# A nanobody against a Chloroflexota acyltransferase

Target, an acyltransferase from Chloroflexota (possibly a single domain): MLSVVGDGTFLPFRASLFMTTVMDNSMVAQNTCLQMCVVGRNTFIGAGTTFTDYNLIPTPIRARDGEGQLRPSNRPVMGGCVGHNCRLGSGLIVFPARMIESDVVLVASREQRIIQRDVSYEESDHHWMKAGSLHRRLYPRRGETEVESW

Starting nanobody: QVQLVESGGGSVQAGGSLRLSCAASGNTSSISLVGWFRQAPGKEREGVAALRIEGGRRYYADSVKGRFTVSLDNAKNTVYLQMNSLKPEDTALYYCAALDPSLRYNAGSRGRFNYWGQGTQVTVSA

Co-folded model of the target and the binder:
């Protein structure tokens, strides 16, 4: 409802979108509800992953601007932003207004189910996975200097 | 800024143990990941272990799984690398490094980690 879905994107049964943009060639797996989110191209979001959009104690939701500075929003609700070429596992919980950078892989585990901060490429789980090198970086930052090996 | 100081290196016989320490000073509130790296003579630097500050997720290279343990003491602002069952191939200069993801927006950034220690030598004799 009130949502935009790009070409080639797959929304299986019980994927629910409200005021959300999902760009081309992505998948939002079953029983995933996205509210007030932006999801980039070629991104997979695992089943039952939740992007919360409201602070239970009604403090201002803080979000990063284009220069990386945290700023309070004027909004009581704000969803998440997921970049391009991401692979998000099942059953994650992402806090309001968090950004997940392009090319990030996140695997849910006992130690990593709650995503409380923005996630940068350097923090991606694939750097430590045996087959992680198969996940190529397709969307480097604009103006980024050369990044040495992991 | 953040400064990292490694300690605890030394010489040990194969099968022995060492504990490395990485003491952090300065404003560490934005640090999200601390890693241990090593470089042997004539080889490229490689990742050994890492700890995600939020949630405590630990990462290990395959070559050290089951032998090395990374941990954090918040009160001392210090990350440890416990190295057990040491082998001669573990001989290297060991570095700690810290990631401040807020700095990824700065032009001119180099490398994956923002802050590096000077290194501490670990030597494992047969």
């Amino acid at each position: 409802m009130l949502s935009v879905v790009g070409d080639g994107t797959f929304l299986p049964f019980r994927a629910s979108l409200f005021m959300t943009t999902v760009m081309d060639n992505s998948m939002v797996a079953q029983n995933t509800c996205l509210q007030m989110c932006v999801v980039g191209r070629n991104t997979f979001i695992g089943a039952g992953t939740t992007f919360t959009d409201y602070n239970l104690i009604p403090t201002p939701i803080r979000a990063r601007d284009g220069e990386g500075q945290l700023r309070p929003s004027n909004r009581p609700v704000m969803g998440g932003c997921v970049g391009h070429n991401c692979r998000l596992g099942s059953g994650l919980i992402v806090f309001p207004a968090r950004m997940i950078e392009s090319d990030v892989v996140l695997v849910a585990s006992r130690e990593q189910r709650i995503i409380q901060r923005d996630v940068s490429y350097e923090e991606s789980d694939h750097h430590w996975m045996k087959a992680g090198s198969l996940h190529r970086r397709l969307y480097p930052r604009r103006g980024e200097t050369e990044v040495e090996s992991w | 800024q953040v400064q990292l100081v490694e300690s605890g290196g030394g010489s040990v016989q194969a099968g022995g143990s060492l504990r490395l320490s990485c003491a952090a000073s300065g404003n560490t509130s934005s640090i999200s990941l601390v890693g241990w790296f090593r470089q042997a003579p004539g080889k490229e630097r490689e990742g050994v272990a890492a700890l995600r500050i939020e949630g405590g997720r630990r990462y290990y290279a395959d070559s050290v799984k089951g032998r090395f343990t990374v941990s954090l003491d918040n009160a001392k602002n210090t990350v440890y690398l416990q190295m057990n069952s040491l082998k001669p191939e573990d001989t290297a200069l060991y570095y700690c490094a810290a990631l401040d993801p807020s700095l990824r927006y700065n032009a001119g950034s180099r490398g994956r980690f923002n802050y590096w220690g000077q290194g501490t030598q670990v030597t494992v004799s047969a």

The site centers on the target's helical, partly acidic stretch from Tyr121 to Trp128, flanked by loops carrying Gln112, Gln116, Arg117 and Trp150. However plausible they look, all structures and binding effects here are computed, not measured.

Numbering runs sequentially along each chain, without an antibody scheme. Mutations are in the binder, and the residues they touch are the target's. Each round modifies the baseline, the best design so far.

## CDR2 and the acidic helix

Problem 1. Binder Arg52 forms a salt bridge with Asp125 and hydrogen bonds to Gln112 and the Glu123 backbone. Binder Tyr59 hydrogen bonds to Asp125 and rests against Trp128. What happens to predicted binding with arginine 52 to tyrosine and tyrosine 59 to aspartate?

Solution. It gets much weaker, and no reliable pose emerges. Target Asp125 probably suffers from losing a positive partner and gaining a negative neighbor.

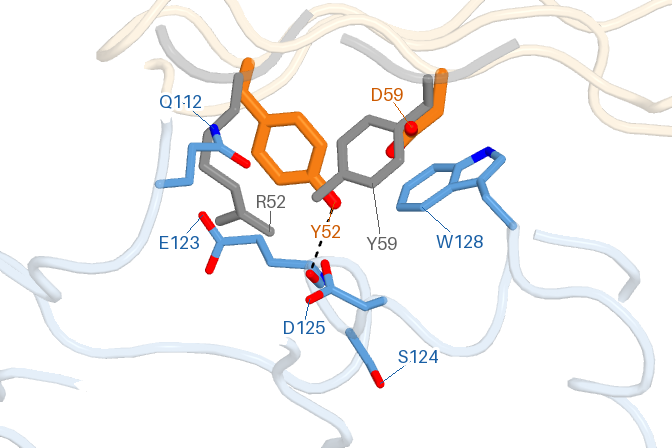
Arginine 52 to tyrosine and tyrosine 59 to aspartate near target Gln112, Asp125 and Trp128, with old side chains gray, new ones orange and target residues blue. In every panel, a dashed line is a polar contact in that particular model; the discussion ignores those that don't recur across predictions.

Problem 2. Besides Arg52, the binder uses Arg104 to pair with Glu101, and Arg112 to contact Glu122, His127, Ser149 and Trp150. Would a variant with arginine 52 to aspartate, arginine 104 to aspartate and arginine 112 to glutamate outcompete the baseline?

Solution. No, it is predicted to lose badly, with no dependable placement. These charge reversals likely repel the target's carboxylates.

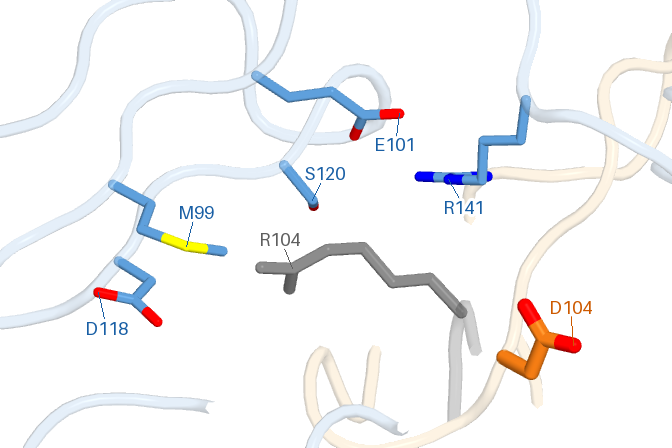
Arginine 104 to aspartate, overlaid on the baseline pose, near target Glu101, Asp118 and Arg141.

Problem 3. Binder Ser30 grazes Arg117, Gly55 grazes Glu111, and Arg52 holds Asp125. Will the target be bound less tightly after serine 30 to alanine, arginine 52 to isoleucine and glycine 55 to valine?

Solution. Yes, far less tightly in the prediction, and the pose is uncertain. Isoleucine cannot reproduce arginine's polar bonds, though the other mutations may contribute.

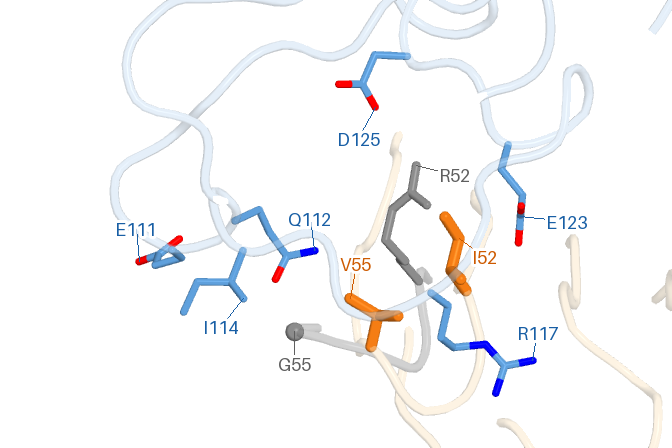
Arginine 52 to isoleucine and glycine 55 to valine near target Glu111, Gln112 and Asp125.

Problem 4. Binder Tyr59 touches Asp125 and Trp128. Does tyrosine 59 to isoleucine alone make the association less stable?

Solution. Yes, the modelled association is much less stable, with no convincing pose. Hydrophobic bulk apparently cannot replace a ring bearing a hydroxyl.

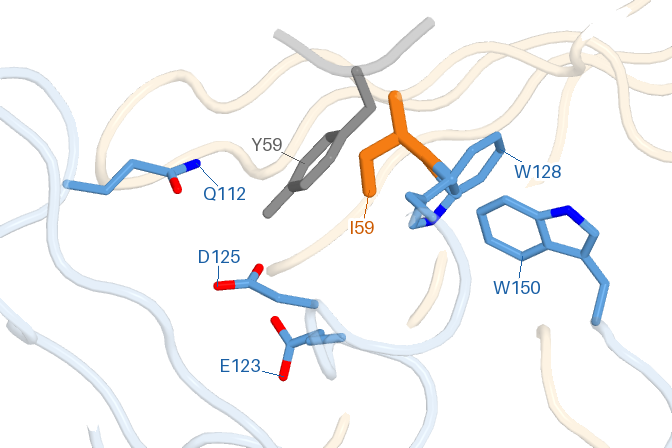
Tyrosine 59 to isoleucine near target Asp125 and Trp128.

## CDR3 and the edges of the site

Problem 5. Binder Ser29 brushes Arg117, Pro101 meets Glu123, and Tyr105 lies against Arg64, Glu67 and Gly68. Would I regret ordering serine 29 to aspartate, proline 101 to leucine and tyrosine 105 to glutamate?

Solution. Probably; predicted binding falls sharply and the placement is unresolved. Losing proline may loosen CDR3, while glutamate may repel target Glu67.

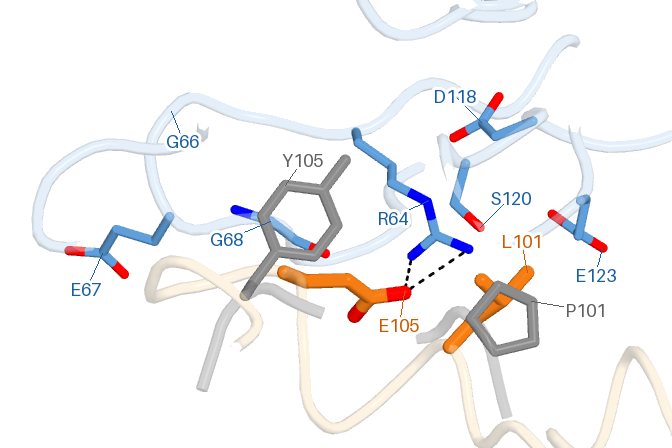
Tyrosine 105 to glutamate and proline 101 to leucine near target Arg64, Glu67 and Glu123.

Problem 6. Binder Ile31 skims Arg117, Arg104 pairs with Glu101 beside Ser120 and Arg141, and Gly108 has no stable contact. What happens with isoleucine 31 to glutamate, arginine 104 to tyrosine and glycine 108 to serine?

Solution. Computed binding gets much weaker, without a trustworthy pose. The lost salt bridge is one suspect, but the mutations cannot be separated.

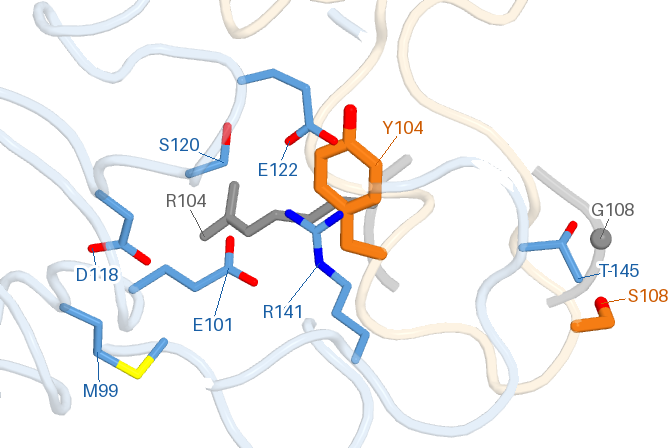
Arginine 104 to tyrosine and glycine 108 to serine near target Glu101, Ser120 and Arg141.

Problem 7. Binder Arg110 lightly touches Thr145, Glu146 and Glu148. Would the arginine 110 to lysine variant outcompete the baseline?

Solution. Plausibly not; the predictions look evenly matched, so the baseline stays. Lysine finds no lasting partner, and binder Asp62 leaves target Lys130. These contacts seem dispensable.

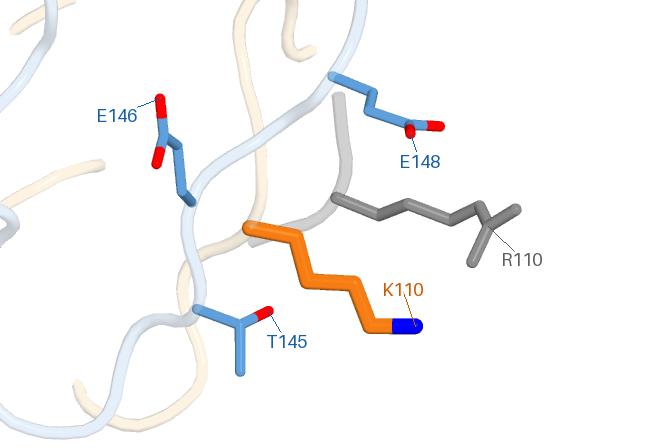
Arginine 110 to lysine near target Thr145, Glu146 and Glu148.

Problem 8. Binder Gly111 just reaches Glu148. Will the target be bound less tightly after glycine 111 to serine?

Solution. Yes, much less tightly by prediction, with no settled pose. So faint a contact does not explain this; the loop's shape in this sequence may matter.

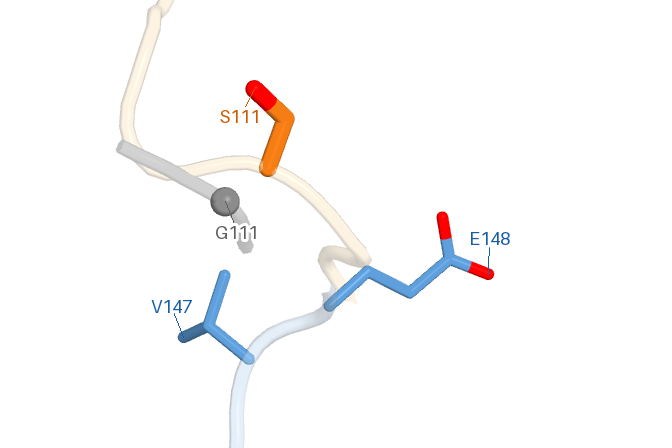
Glycine 111 to serine near target Val147 and Glu148.

Problem 9. Binder Glu54 hydrogen bonds to Gln116 and lies against Arg117. Does glutamate 54 to leucine destabilize the association?

Solution. Yes, predicted stability drops greatly, and no credible pose remains. This polar, positive patch probably prefers a carboxylate.

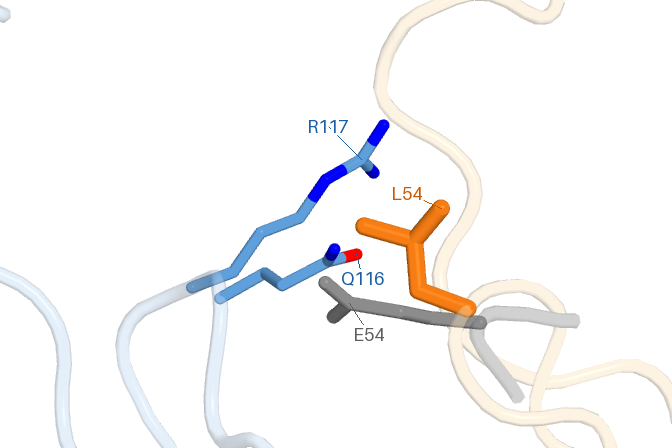
Glutamate 54 to leucine near target Gln116 and Arg117.

Problem 10. Binder Arg57 touches Glu111 and pairs with Asp125, Ser109 has no regular partner, and Arg112 hydrogen bonds to His127 beside Trp150. Would I regret ordering arginine 57 to lysine, serine 109 to arginine and arginine 112 to methionine?

Solution. No, predicted binding improves, and all three enter the baseline. Lys57 keeps the salt bridge and meets Gln112, Arg109 brushes Glu122, and Met112 nestles against Tyr121, Glu122, His127 and Trp150. Methionine may suit these aromatic neighbors, though no mutation is isolated.

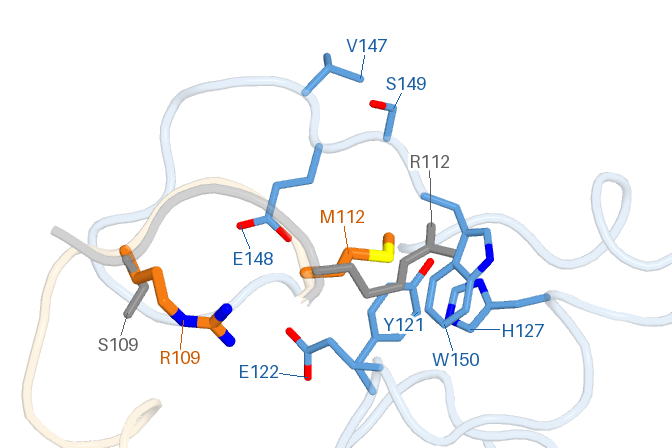
Arginine 112 to methionine and serine 109 to arginine near target Tyr121, Glu122, His127 and Trp150.

Problem 11. Binder Leu99 contacts Glu122 and Glu123, Tyr105 contacts Glu67 and Gly68, and Met112 sits among aromatics. What happens with leucine 99 to isoleucine, tyrosine 105 to lysine and methionine 112 to arginine?

Solution. Predicted binding gets weaker. Ile99 keeps its partners, but Lys105 disengages, and Arg112 loses Tyr121 and His127 while approaching the like-charged Arg137. Lost packing and repulsion are plausible causes.

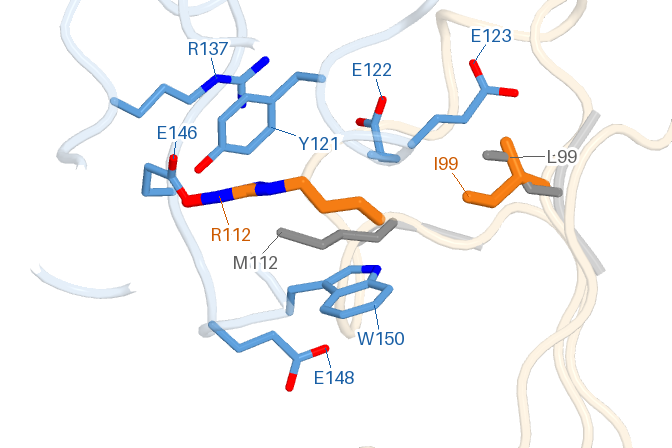
Methionine 112 to arginine and leucine 99 to isoleucine near target Glu122, Glu123, Arg137 and Trp150.

Problem 12. Binder Gly56 grazes Glu111, Tyr59 bonds to Asp125, and Pro101 skims Ser120 and Glu123. Would glycine 56 to alanine, tyrosine 59 to phenylalanine and proline 101 to asparagine outcompete the baseline?

Solution. No, the variant is expected to lose heavily. Phe59 keeps the packing but lacks the hydrogen bond, and binder Tyr105 leaves Glu67. Asn101 bonds to the Asp118 backbone, and binder Arg104 gains a salt bridge to Asp118 while trading Arg141 for Arg64. The missing hydroxyl or proline may outweigh those new bonds.

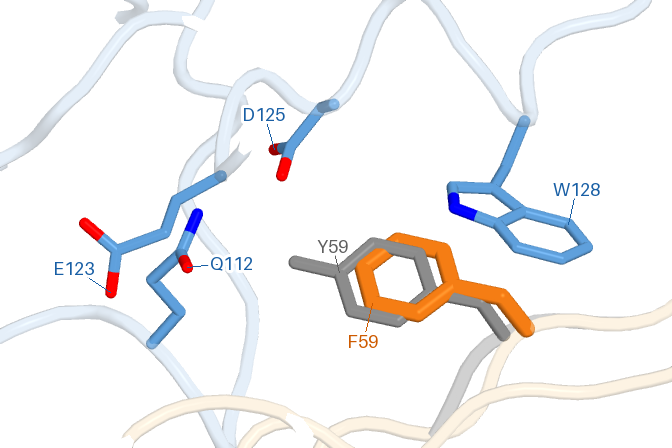
Tyrosine 59 to phenylalanine near target Asp125 and Trp128.

## CDR1, the helix and the target's tail

Problem 13. Binder Leu33 only brushes Glu122. Will the target be bound less tightly after leucine 33 to tyrosine?

Solution. Yes, less tightly in the model. Tyr33 meets Glu123 and hydrogen bonds to Trp128, and binder Tyr59 gains a bond to Gln112, but binder Met112 loses His127. The rigid ring may disturb nearby packing.

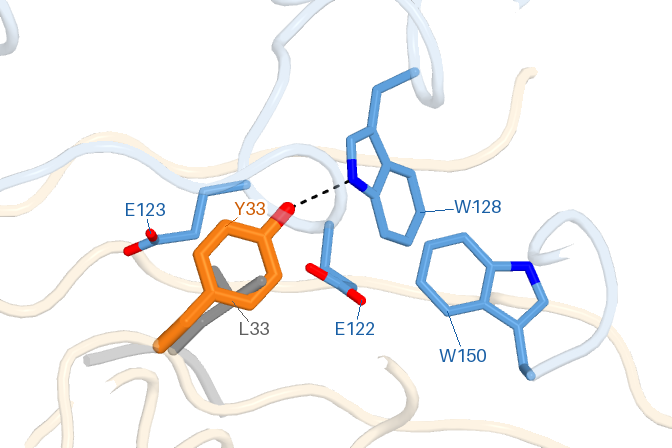
Leucine 33 to tyrosine near target Glu122, Glu123 and Trp128.

Problem 14. Binder Leu33 still sits at the edge of Glu122. Does leucine 33 to arginine make the association less stable?

Solution. Yes, much less stable by prediction, with no reliable pose. Despite nearby acids, a bulky charged group may be hard to accommodate here.

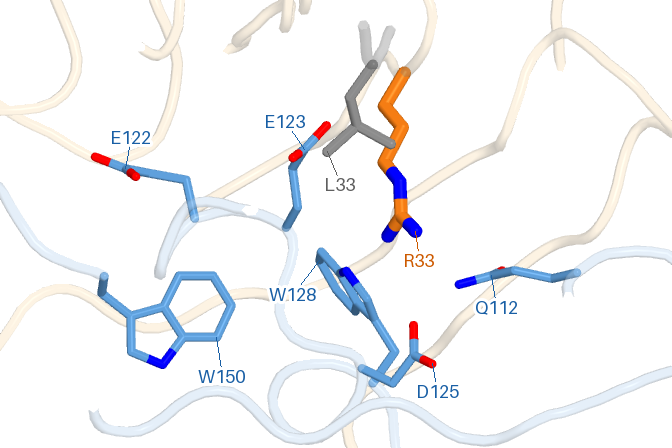
Leucine 33 to arginine near target Glu122, Glu123 and Asp125.

Problem 15. Neither binder Ala107 nor Gly111 now contacts the target consistently. Would I regret ordering alanine 107 to serine and glycine 111 to serine?

Solution. No, computed binding improves, and both join the baseline. Ser107 grazes Gly143, and Ser111 grazes Ser149 and Trp150. Binder Met112 gains a backbone hydrogen bond with Ser149, and framework Trp116 meets Trp150. Ser111 was costly in round 8, so its effect seems to depend on Ser107 or the mutations from round 10.

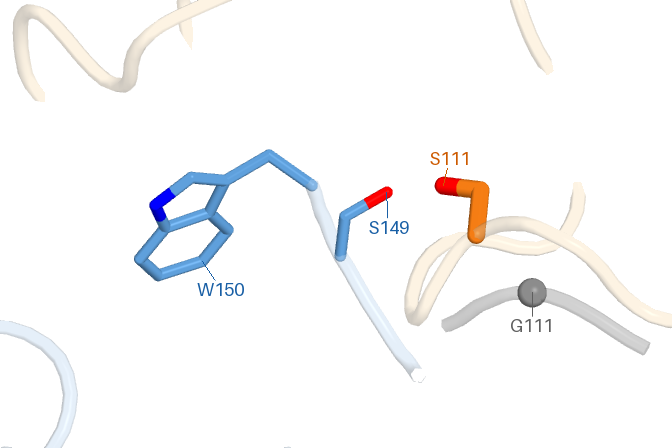
Glycine 111 to serine near target Ser149 and Trp150.

Problem 16. Binder Ser32 hydrogen bonds to Glu123, while Met112 touches Glu122, His127 and Glu148 through Trp150. What happens with serine 32 to phenylalanine and methionine 112 to valine?

Solution. Predicted binding weakens greatly, leaving the pose undetermined. Phenylalanine cannot make serine's bond, and valine lacks methionine's reach; either could be responsible.

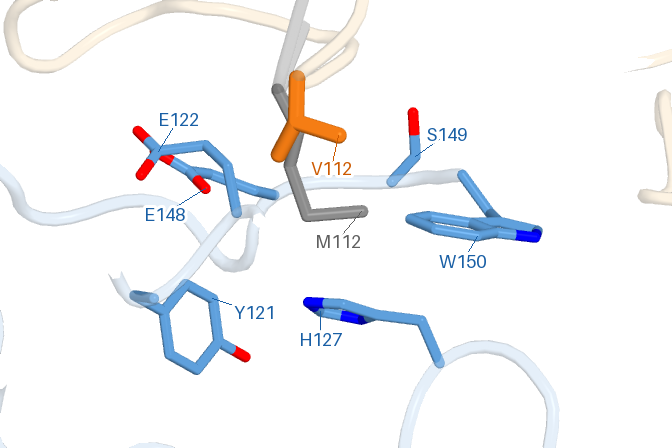
Methionine 112 to valine near target His127, Ser149 and Trp150.

Problem 17. Binder Glu54 bonds to Gln116 and now forms a salt bridge with Arg117, while Met112 lies by His127 and Trp150. Would glutamate 54 to arginine with methionine 112 to arginine outcompete the baseline?

Solution. No, it is predicted to lose by far, without a dependable pose. Arg54 probably repels target Arg117, and methionine's packing is also given up.

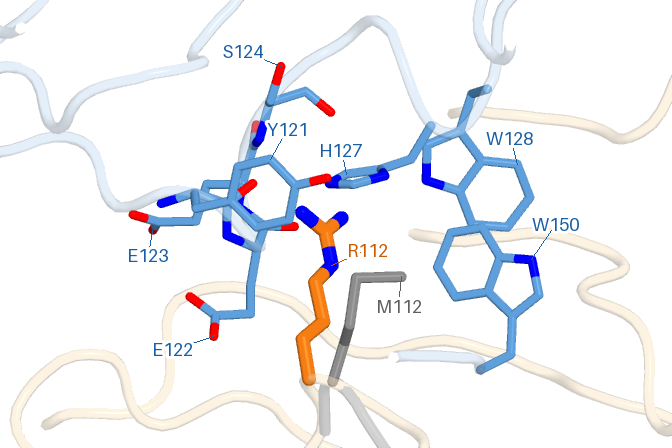
Methionine 112 to arginine, overlaid on the baseline pose, near target Tyr121, His127 and Trp150.

Problem 18. Binder Leu33 remains in faint contact with Glu122. Will the target be bound less tightly after leucine 33 to methionine?

Solution. No, more tightly in the prediction, and Met33 is kept. It settles against Glu123. A slim, flexible, neutral chain may fit where tyrosine and arginine struggle.

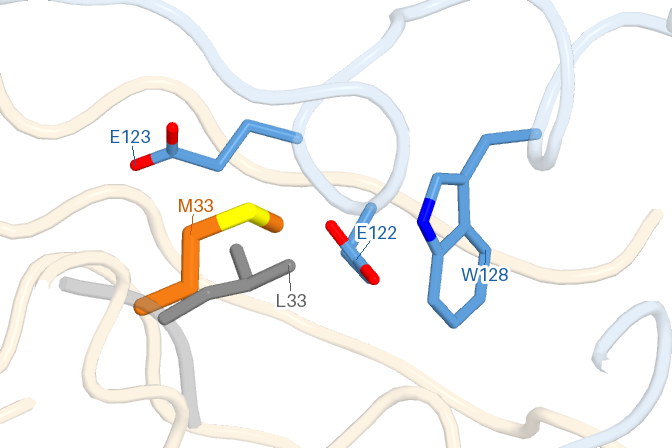
Leucine 33 to methionine near target Glu122, Glu123 and Trp128.

## The whole interface

The best design comes from round 18 and carries Met33, Lys57, Ser107, Arg109, Ser111 and Met112. It is predicted to bind far better than the start, with a confidently modelled interface.

Final nanobody: QVQLVESGGGSVQAGGSLRLSCAASGNTSSISMVGWFRQAPGKEREGVAALRIEGGKRYYADSVKGRFTVSLDNAKNTVYLQMNSLKPEDTALYYCAALDPSLRYNSGRRSMFNYWGQGTQVTVSA

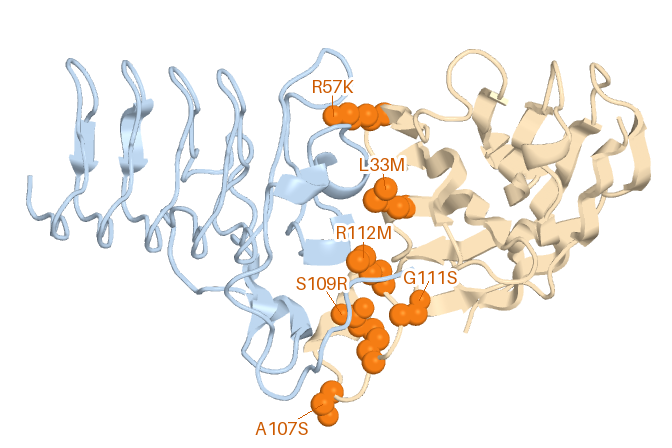
The final complex, with the target pale blue, the binder pale orange and side chains that differ from the start as orange spheres.

The predictions favor surrounding target Asp125 with binder Arg52, a positive residue at 57 and the hydroxyl of Tyr59, whose ring also meets Trp128. Target Glu123 takes a hydrogen bond from binder Ser32 and packing from Met33, Leu99 and Pro101. Target Gln116 and Arg117 suit an acid at binder position 54.

In the final model's CDR3, Arg104 pairs with target Asp118, Arg109 pairs with Glu122 and Glu144, and Tyr105 covers Arg64, Glu67 and Gly68. Target Trp150 favors hydrophobic company from binder Met112, Phe37, Phe113 and Trp116. Many of these preferences rest on combined mutations or modelled contacts alone.

The predictions argue against acids facing the acidic helix, against stripping the polar groups from binder positions 52, 54 and 59, and against tyrosine or arginine at 33. Serine at 111 is favored only in the company of the other retained mutations.